The binder covered a surface of Endonuclease VII made up of a helical face and the loops on either side of it, with many lysines and arginines among its side chains. The binder itself was a helical miniprotein of 91 residues. All structures and binding effects described here were computed, and none was measured.

Target sequence: MKCCSKCKVEKPRSEFGKDKCRPDGLYPQCHECKSNAHKESYHKVAAKRLERKYGITSEQRAEMFEAQKGCCKICGKHESEQRRALAVDHCHTTGAVRGLLCDNCNRGIGYFRDNHEVLKAAIKYLGG

Starting binder sequence: SKEMAQEEAEQAFHELSYFFEVIMEDGPQDMDEEDMKEMTGLQKNFAKAFRNYQAALGEDVSEEELLEMLEEADMDELIELLKEFEKILNQ

Structure prediction before any mutation:
Amino acid sequence: MKCCSKCKVEKPRSEFGKDKCRPDGLYPQCHECKSNAHKESYHKVAAKRLERKYGITSEQRAEMFEAQKGCCKICGKHESEQRRALAVDHCHTTGAVRGLLCDNCNRGIGYFRDNHEVLKAAIKYLGG
Amino acid sequence: SKEMAQEEAEQAFHELSYFFEVIMEDGPQDMDEEDMKEMTGLQKNFAKAFRNYQAALGEDVSEEELLEMLEEADMDELIELLKEFEKILNQ
Repeated sequence: MKCCSKCKVEKPRSEFGKDKCRPDGLYPQCHECKSNAHKESYHKVAAKRLERKYGITSEQRAEMFEAQKGCCKICGKHESEQRRALAVDHCHTTGAVRGLLCDNCNRGIGYFRDNHEVLKAAIKYLGG
Repeated sequence: SKEMAQEEAEQAFHELSYFFEVIMEDGPQDMDEEDMKEMTGLQKNFAKAFRNYQAALGEDVSEEELLEMLEEADMDELIELLKEFEKILNQ
């Protein structure tokens, strides 16, 4: 048994990574605490960029995700049906965030440069 | 010391990896100029820290060649490079 230096819980030695530079040959934090620290660091990096680039907080993104039931706002594809998180889409003119989109929809409207008239023309071309 | 050099290399690795993961989740085609500057800075910091750690282990590793390898890698290649560096750091 070894006491984790972070959570202060006694755990089997198998719950600690090896570290031959330590007196007991084990990393002082358990696997669980080490994993949680990585998750927190990732979220901090993601939140910082989200606010810089889109002007919304992680909480605001989460609210949008819940409002859309985890689905792309255009095609309804659930986030779990693709490798990446739904993309944050925003209006170039106002800066306002419009919603969360799947990869295909986000790239699709981007290739048309968000141009309503071109998109309408494309629909007519396809017979719609 | 070896311990300090290892900790610095691990920290620099994780900072690069976390930022890269965020970029991949958002879509690398949406990287702006500030994202590119941050990626380059993180790559430089990791190359330096990794070289320092390898030197502490007695290995002669070029910081410039490491940075060139990281900067020239496309996204798929960078994924594989980061996996290889993670294995080395976890020894």

In the starting model, the binder's first helix lay along the target's His38, Tyr42, Val45 and Arg49, while aspartates in the following loop and second helix met the target's Arg49, Arg52 and Lys53. Each variant was made from the baseline, meaning the best design so far, and compared with it.

The first variant, bearing glutamate 25 to methionine, was predicted to stick to the target about as well as the baseline. In the first helix, Glu25 had hydrogen-bonded to the backbone of the target's Ala85. Methionine lay against Arg84 and Ala85 and made a backbone hydrogen bond to the latter, but hydrogen bonds to the target's His38 and Tyr54 were lost. Gains and losses may have cancelled, and the baseline stood.

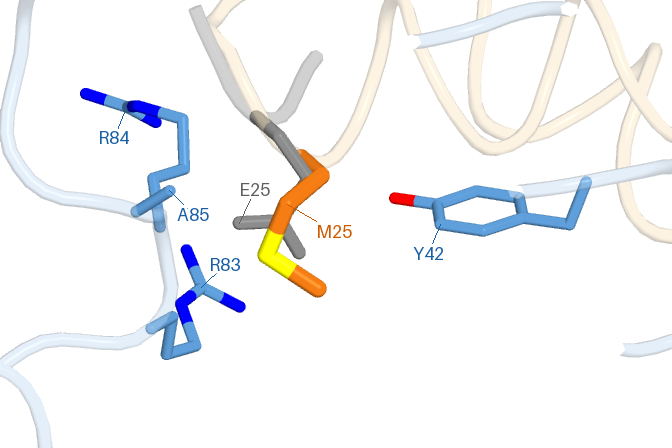
Glutamate 25 to methionine, with the old side chain in gray, the new one in orange, and the target's Tyr42, Arg83, Arg84 and Ala85 in blue. Only one of the repeated predictions is pictured each time, with dashes for its possible hydrogen bonds; the text follows the consensus of the predictions, so the two can differ.

Glutamine 6 to serine and glutamate 25 to alanine, placed together in the first helix, seemed favorable to predicted binding. Gln6 had no lasting partner, whereas serine hydrogen-bonded to the target's Asp19 and rested on Cys21. Alanine gave up the hydrogen bond to Ala85 and only grazed the target. Elsewhere, the binder's Lys2 reached Cys21 and its Glu10 formed a salt bridge with the target's Lys34. Neither mutation could be credited alone, and both entered the baseline.

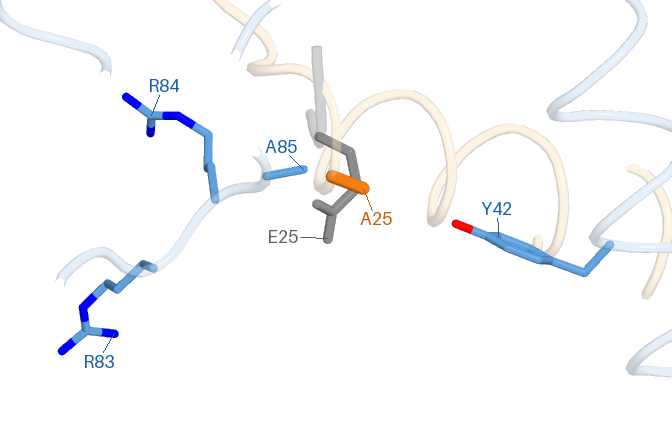
Glutamate 25 to alanine, beside the target's Tyr42, Arg83, Arg84 and Ala85.

When tyrosine 53 to arginine was introduced into the second helix, modelled binding improved. Both side chains lay against the target's Cys21, so the contacts did not explain the gain. A positive charge may have suited the target's nearby Asp19, although no salt bridge appeared. Arg53 was carried forward.

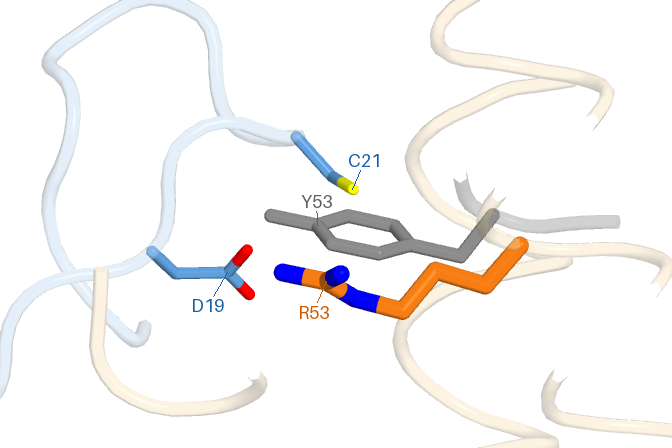
Tyrosine 53 to arginine, near the target's Asp19 and Cys21.

With aspartate 26 to glutamate, affinity was expected to stay put. Asp26, late in the first helix, had leaned on the target's Arg49, formed a salt bridge with it and hydrogen-bonded to Tyr54. Glutamate, one carbon longer, kept only the salt bridge, suggesting that charge mattered more here than exact fit. The baseline kept aspartate.

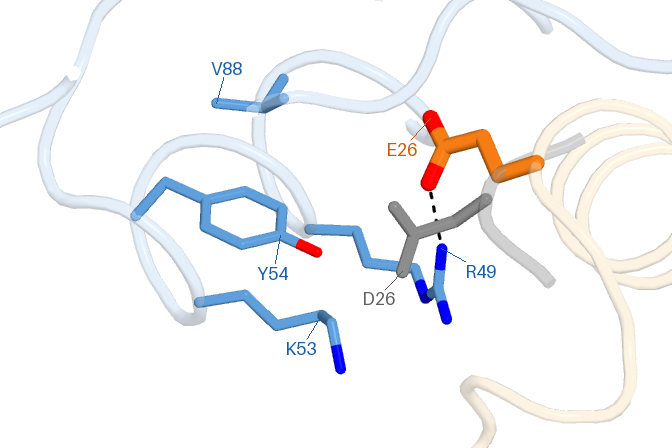
Aspartate 26 to glutamate, with the target's Arg49, Lys53, Tyr54 and Val88.

The variant bearing aspartate 35 to methionine was predicted to bind far worse than the baseline. From the second helix, Asp35 had formed salt bridges with the target's Arg49, Arg52 and Lys53. With methionine, the binder could not be placed reliably, leaving no new contacts to interpret. Removing a negative charge from this positive cluster was the likely cause, and the mutation was dropped.

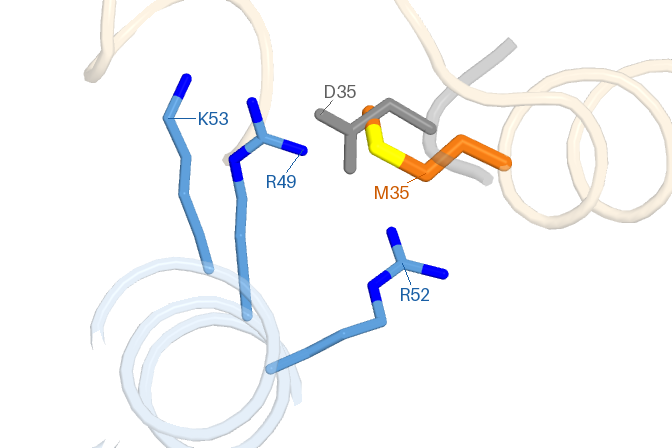
Aspartate 35 to methionine, with the target's Arg49, Arg52 and Lys53.

Isoleucine 23 to glutamine, in the first helix, appeared unfavorable to computed binding. Isoleucine had pressed against the target's Arg49, which glutamine hardly reached. The binder's Phe19 also lost its packing against Val45, as did its Asp35 against Arg49. Arginine has a hydrocarbon stalk below its charged tip, and a nonpolar neighbor may have suited that stalk better than an amide. Ile23 stayed.

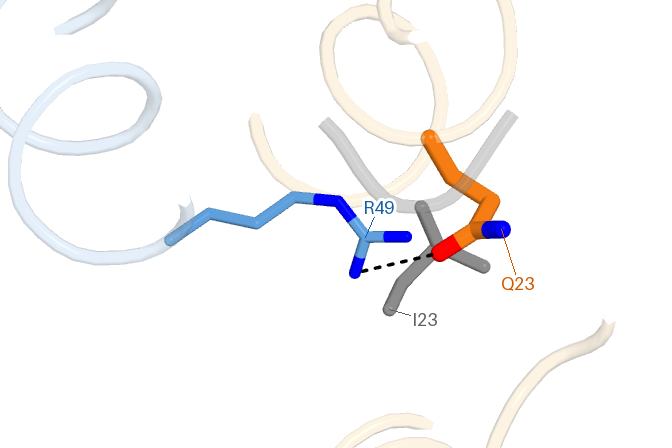
Isoleucine 23 to glutamine, next to the target's Arg49.

When phenylalanine 19 to arginine and leucine 57 to valine were introduced together, predicted binding was essentially unchanged. Arginine took over the ring's contact with the target's Val45, while the shorter valine, in the second helix, kept the target's Lys20 but lost Cys21. The binder's Glu21 gained a hydrogen bond to His38, and its Ile23 drew away from Arg49. The mutations could have been individually harmless or have offset each other, and neither was kept.

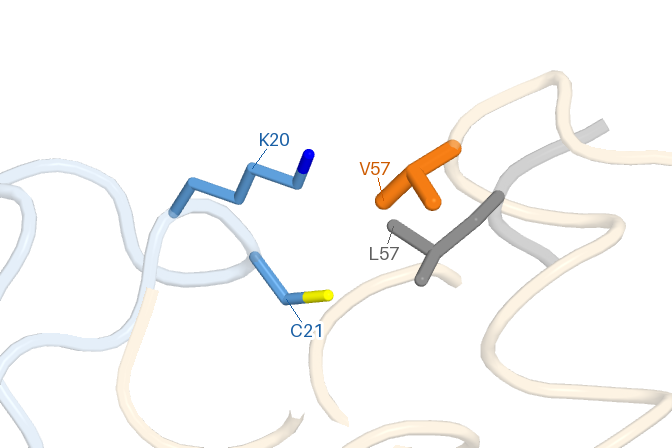
Leucine 57 to valine, beside the target's Lys20 and Cys21.

With glutamate 3 to tyrosine, affinity was expected to decrease. Near the start of the first helix, Glu3 had rested on the target's Arg22 and Pro23. Tyrosine kept these contacts and added Cys21, so packing did not account for the loss. Giving up a negative charge beside Arg22 may have cost more than the ring supplied. Glu3 remained.

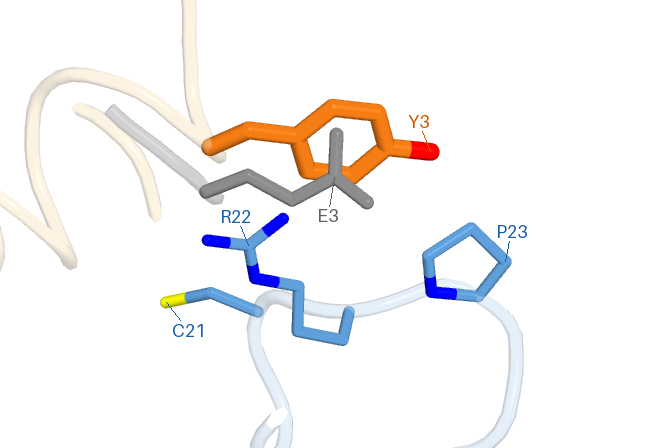
Glutamate 3 to tyrosine, with the target's Cys21, Arg22 and Pro23.

The binder bearing lysine 2 to tyrosine was modelled as holding the target far more weakly than the baseline did. Tyrosine preserved lysine's contact with the target's Cys21 and added a hydrogen bond to Asp19. However, the binder's Ser6 lost its hold on those same residues, and its Glu3 left Pro23. The bulky ring seemed to have made its own bond at the expense of a better arrangement, so Lys2 was retained.

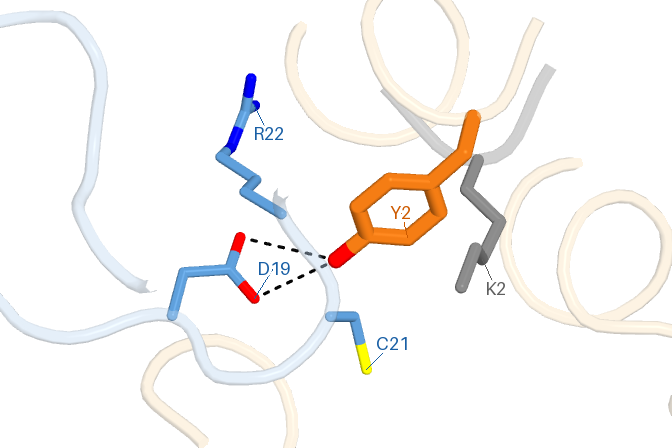
Lysine 2 to tyrosine, with the target's Asp19, Cys21 and Arg22.

Arginine 53 to isoleucine seemed unfavorable to predicted binding. Isoleucine only brushed the target's Cys21, where arginine had packed, and the binder's Glu3, Ser6 and Leu57 lost contacts with Pro23, Asp19 and Cys21, respectively. Since tyrosine had also trailed arginine, the position may have preferred a long, flexible, positive side chain to an aromatic or branched one. The baseline kept Arg53.

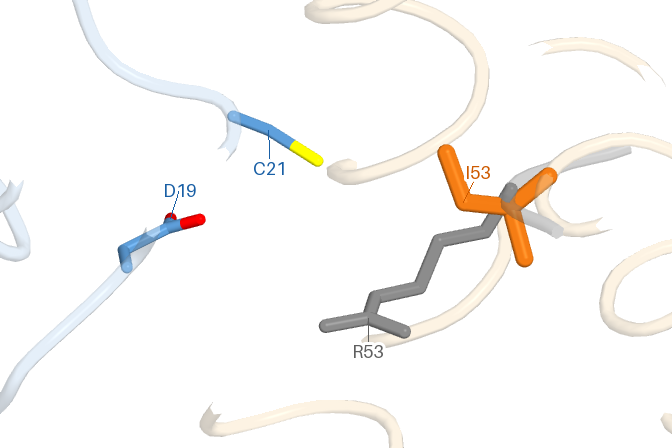
Arginine 53 to isoleucine, near the target's Asp19 and Cys21.

When proline 28 to glutamate was introduced into the loop after the first helix, computed binding hardly moved. Proline had made no stable contact, and glutamate merely skimmed the target's Asn106. The target's Lys53 traded a salt bridge with the binder's Asp32 for one with Asp26, and the binder's Asp35 stopped packing against Arg49. The added charge apparently found no partner of its own, and it was not adopted.

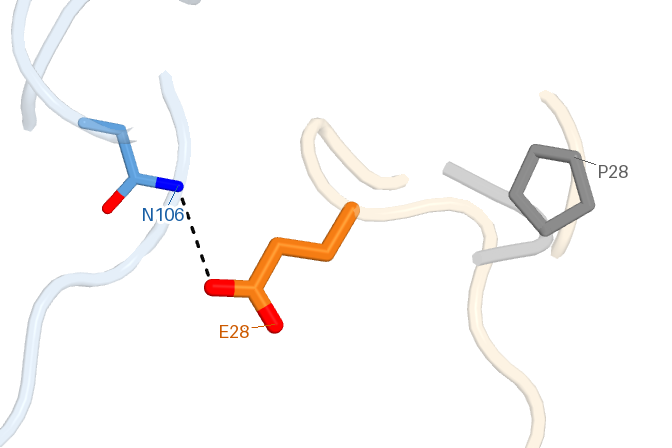
Proline 28 to glutamate, near the target's Asn106, with the old binder laid onto the new pose.

With aspartate 30 to asparagine, in the same loop, affinity was expected to increase. Either residue hydrogen-bonded through its backbone to the target's Lys53, so the differences lay elsewhere. The binder's Glu21 gained a salt bridge with the target's Arg84, and its Met24 and Ala25 settled against that arginine, although Asp35 lost its bridge to Lys53. Removing a charge from an acidic loop may have let the binder sit a little differently. Asn30 joined the baseline.

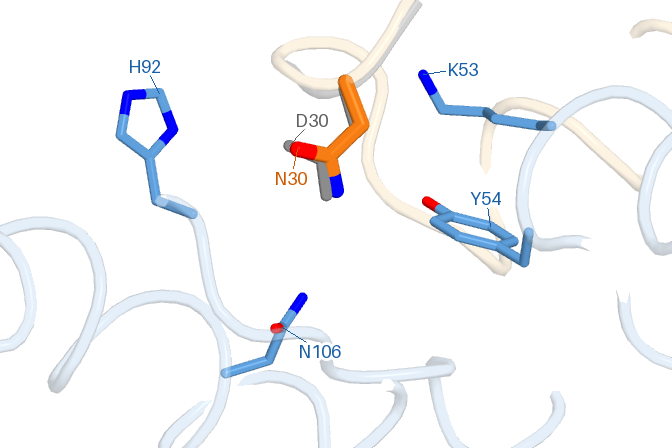
Aspartate 30 to asparagine, with the target's Lys53, Tyr54, His92 and Asn106.

The variant bearing isoleucine 79 to glutamate was predicted to stick better than the baseline. Ile79, in the fourth helix, had made no persistent contact with the target. Glutamate formed salt bridges with the target's Arg83 and Arg84, and the binder's Glu21 now paired with Arg83 too. Unlike the glutamate at position 28, this one had positive partners within reach, which probably explained the gain. It was carried forward.

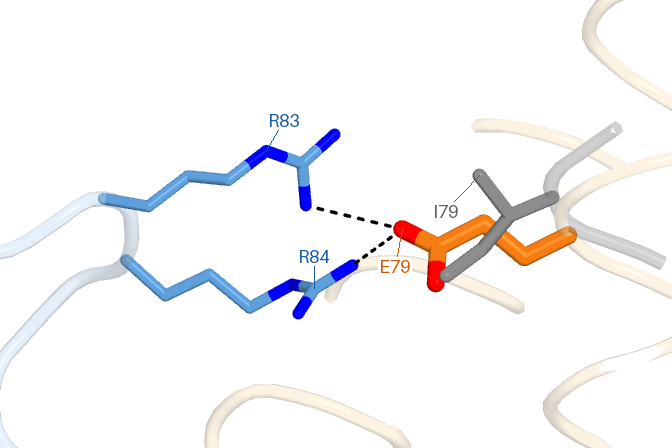
Isoleucine 79 to glutamate, with the target's Arg83 and Arg84.

Aspartate 32 to glutamine appeared strongly unfavorable to modelled binding. From the binder's loop, Asp32 had formed salt bridges with the target's Arg52 and Lys53, whereas glutamine made only glancing contact with Lys53. That lysine paired with the binder's Asp26 instead. A similar exchange had been tolerated in the position 28 variant, which pointed to the lost charge beside Arg52 as the likelier cause. Asp32 stayed.

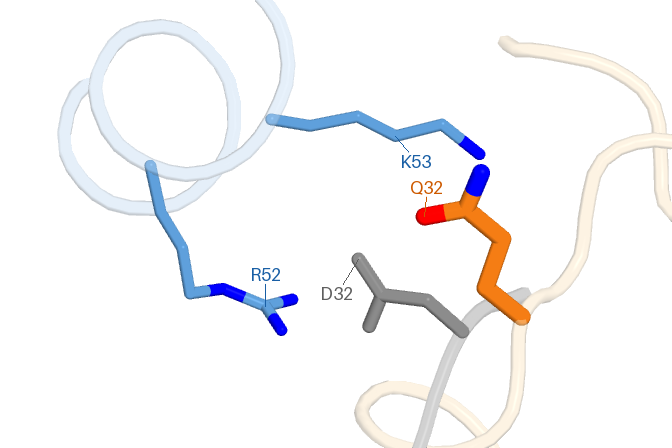
Aspartate 32 to glutamine, beside the target's Arg52 and Lys53.

When methionine 24 to phenylalanine was introduced into the first helix, predicted binding weakened. Methionine had lain against the target's Arg84, while phenylalanine lay against Arg83 and hydrogen-bonded to Arg84 through its backbone. The binder's Glu21 lost its salt bridges to these arginines, and its Ala25 parted from Arg84. The rigid ring may have disturbed a network that flexible methionine accommodated, and it was set aside.

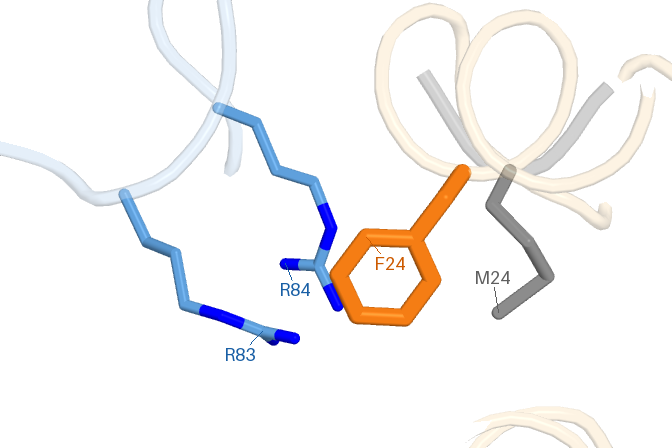
Methionine 24 to phenylalanine, with the target's Arg83 and Arg84.

With glutamate 10 to histidine and arginine 53 to tyrosine together, affinity was expected to fall. In the first helix, histidine kept glutamate's packing against the target's Tyr27 but lost the salt bridge to Lys34. Tyrosine still touched Cys21, while the binder's Tyr18 and Phe19 came away from Val45. Undoing the earlier gain at position 53 plausibly contributed, but this variant could not apportion the loss. Neither mutation was kept.

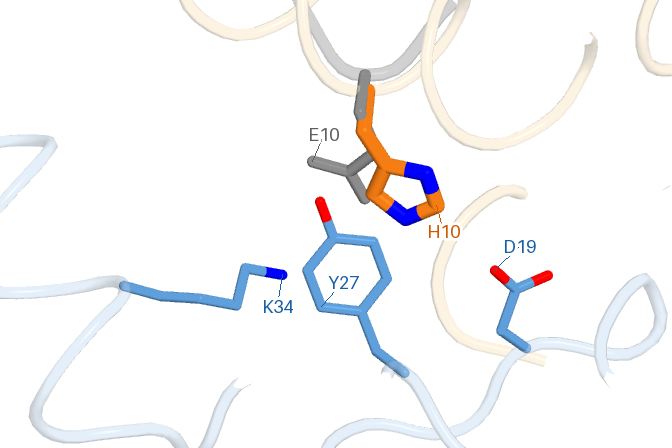
Glutamate 10 to histidine, with the target's Asp19, Tyr27 and Lys34.

The binder bearing glutamate 10 to alanine was predicted to hold the target about as well as the baseline. Alanine gave up the contacts with the target's Tyr27 and Lys34, and the binder's Glu21 lost its bridge to Arg83. Exposed salt bridges can contribute little because water competes for their charges, which may have applied here. The result also suggested that losing the Lys34 bridge did not by itself explain the preceding variant. The baseline was left as it was.

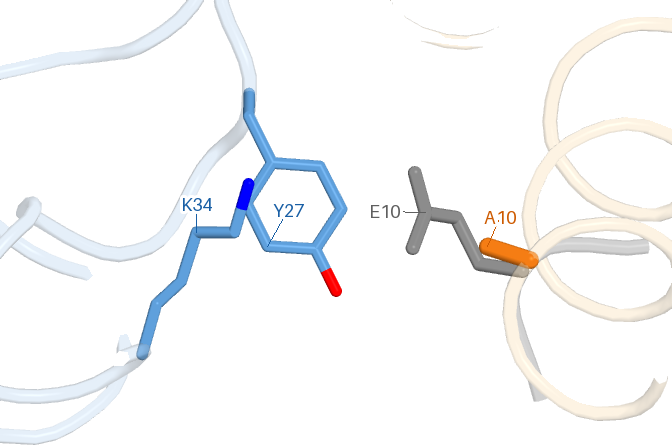
Glutamate 10 to alanine, near the target's Tyr27 and Lys34.

The best design overall carried glutamine 6 to serine, glutamate 25 to alanine, aspartate 30 to asparagine, tyrosine 53 to arginine and isoleucine 79 to glutamate. It was predicted to bind far better than the starting binder, and its interface was modelled with confidence.

Final binder sequence: SKEMASEEAEQAFHELSYFFEVIMADGPQNMDEEDMKEMTGLQKNFAKAFRNRQAALGEDVSEEELLEMLEEADMDELEELLKEFEKILNQ

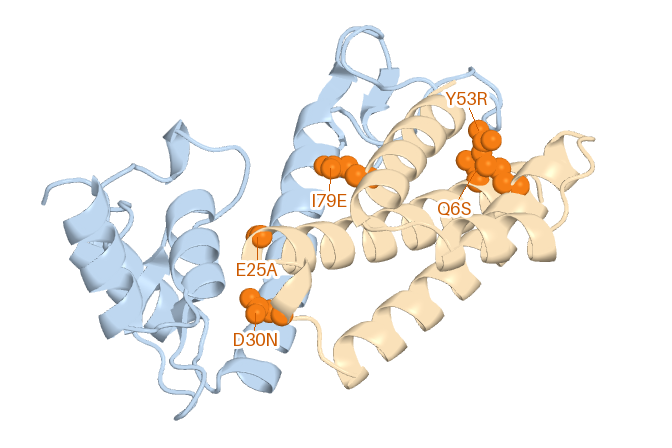
The whole final complex, with the target in pale blue, the binder in pale orange and the side chains that differ from the start as orange spheres.

The predictions favored a binder that placed acids directly against the target's positive clusters: Asp32 and Asp35 at Arg49, Arg52 and Lys53, either aspartate or glutamate at position 26, and Glu79 at Arg83 and Arg84. Placement seemed to matter more than total charge, since an acid was dispensable at position 10, added nothing at 28 and was bettered by asparagine at 30. Along the target's helical face, the binder's Tyr18 and Val22 supplied central packing, though neither was varied, and nonpolar isoleucine was preferred to glutamine at position 23. At the target's loop around Cys21, the predictions favored arginine at binder position 53 and a small, hydrogen-bonding serine at 6, the latter tested only together with alanine at 25. They argued most strongly against uncharged replacements for Asp32 or Asp35 and against tyrosine at position 2, and also disfavored aromatic rings at 3 and 24, even though those rings made new contacts of their own.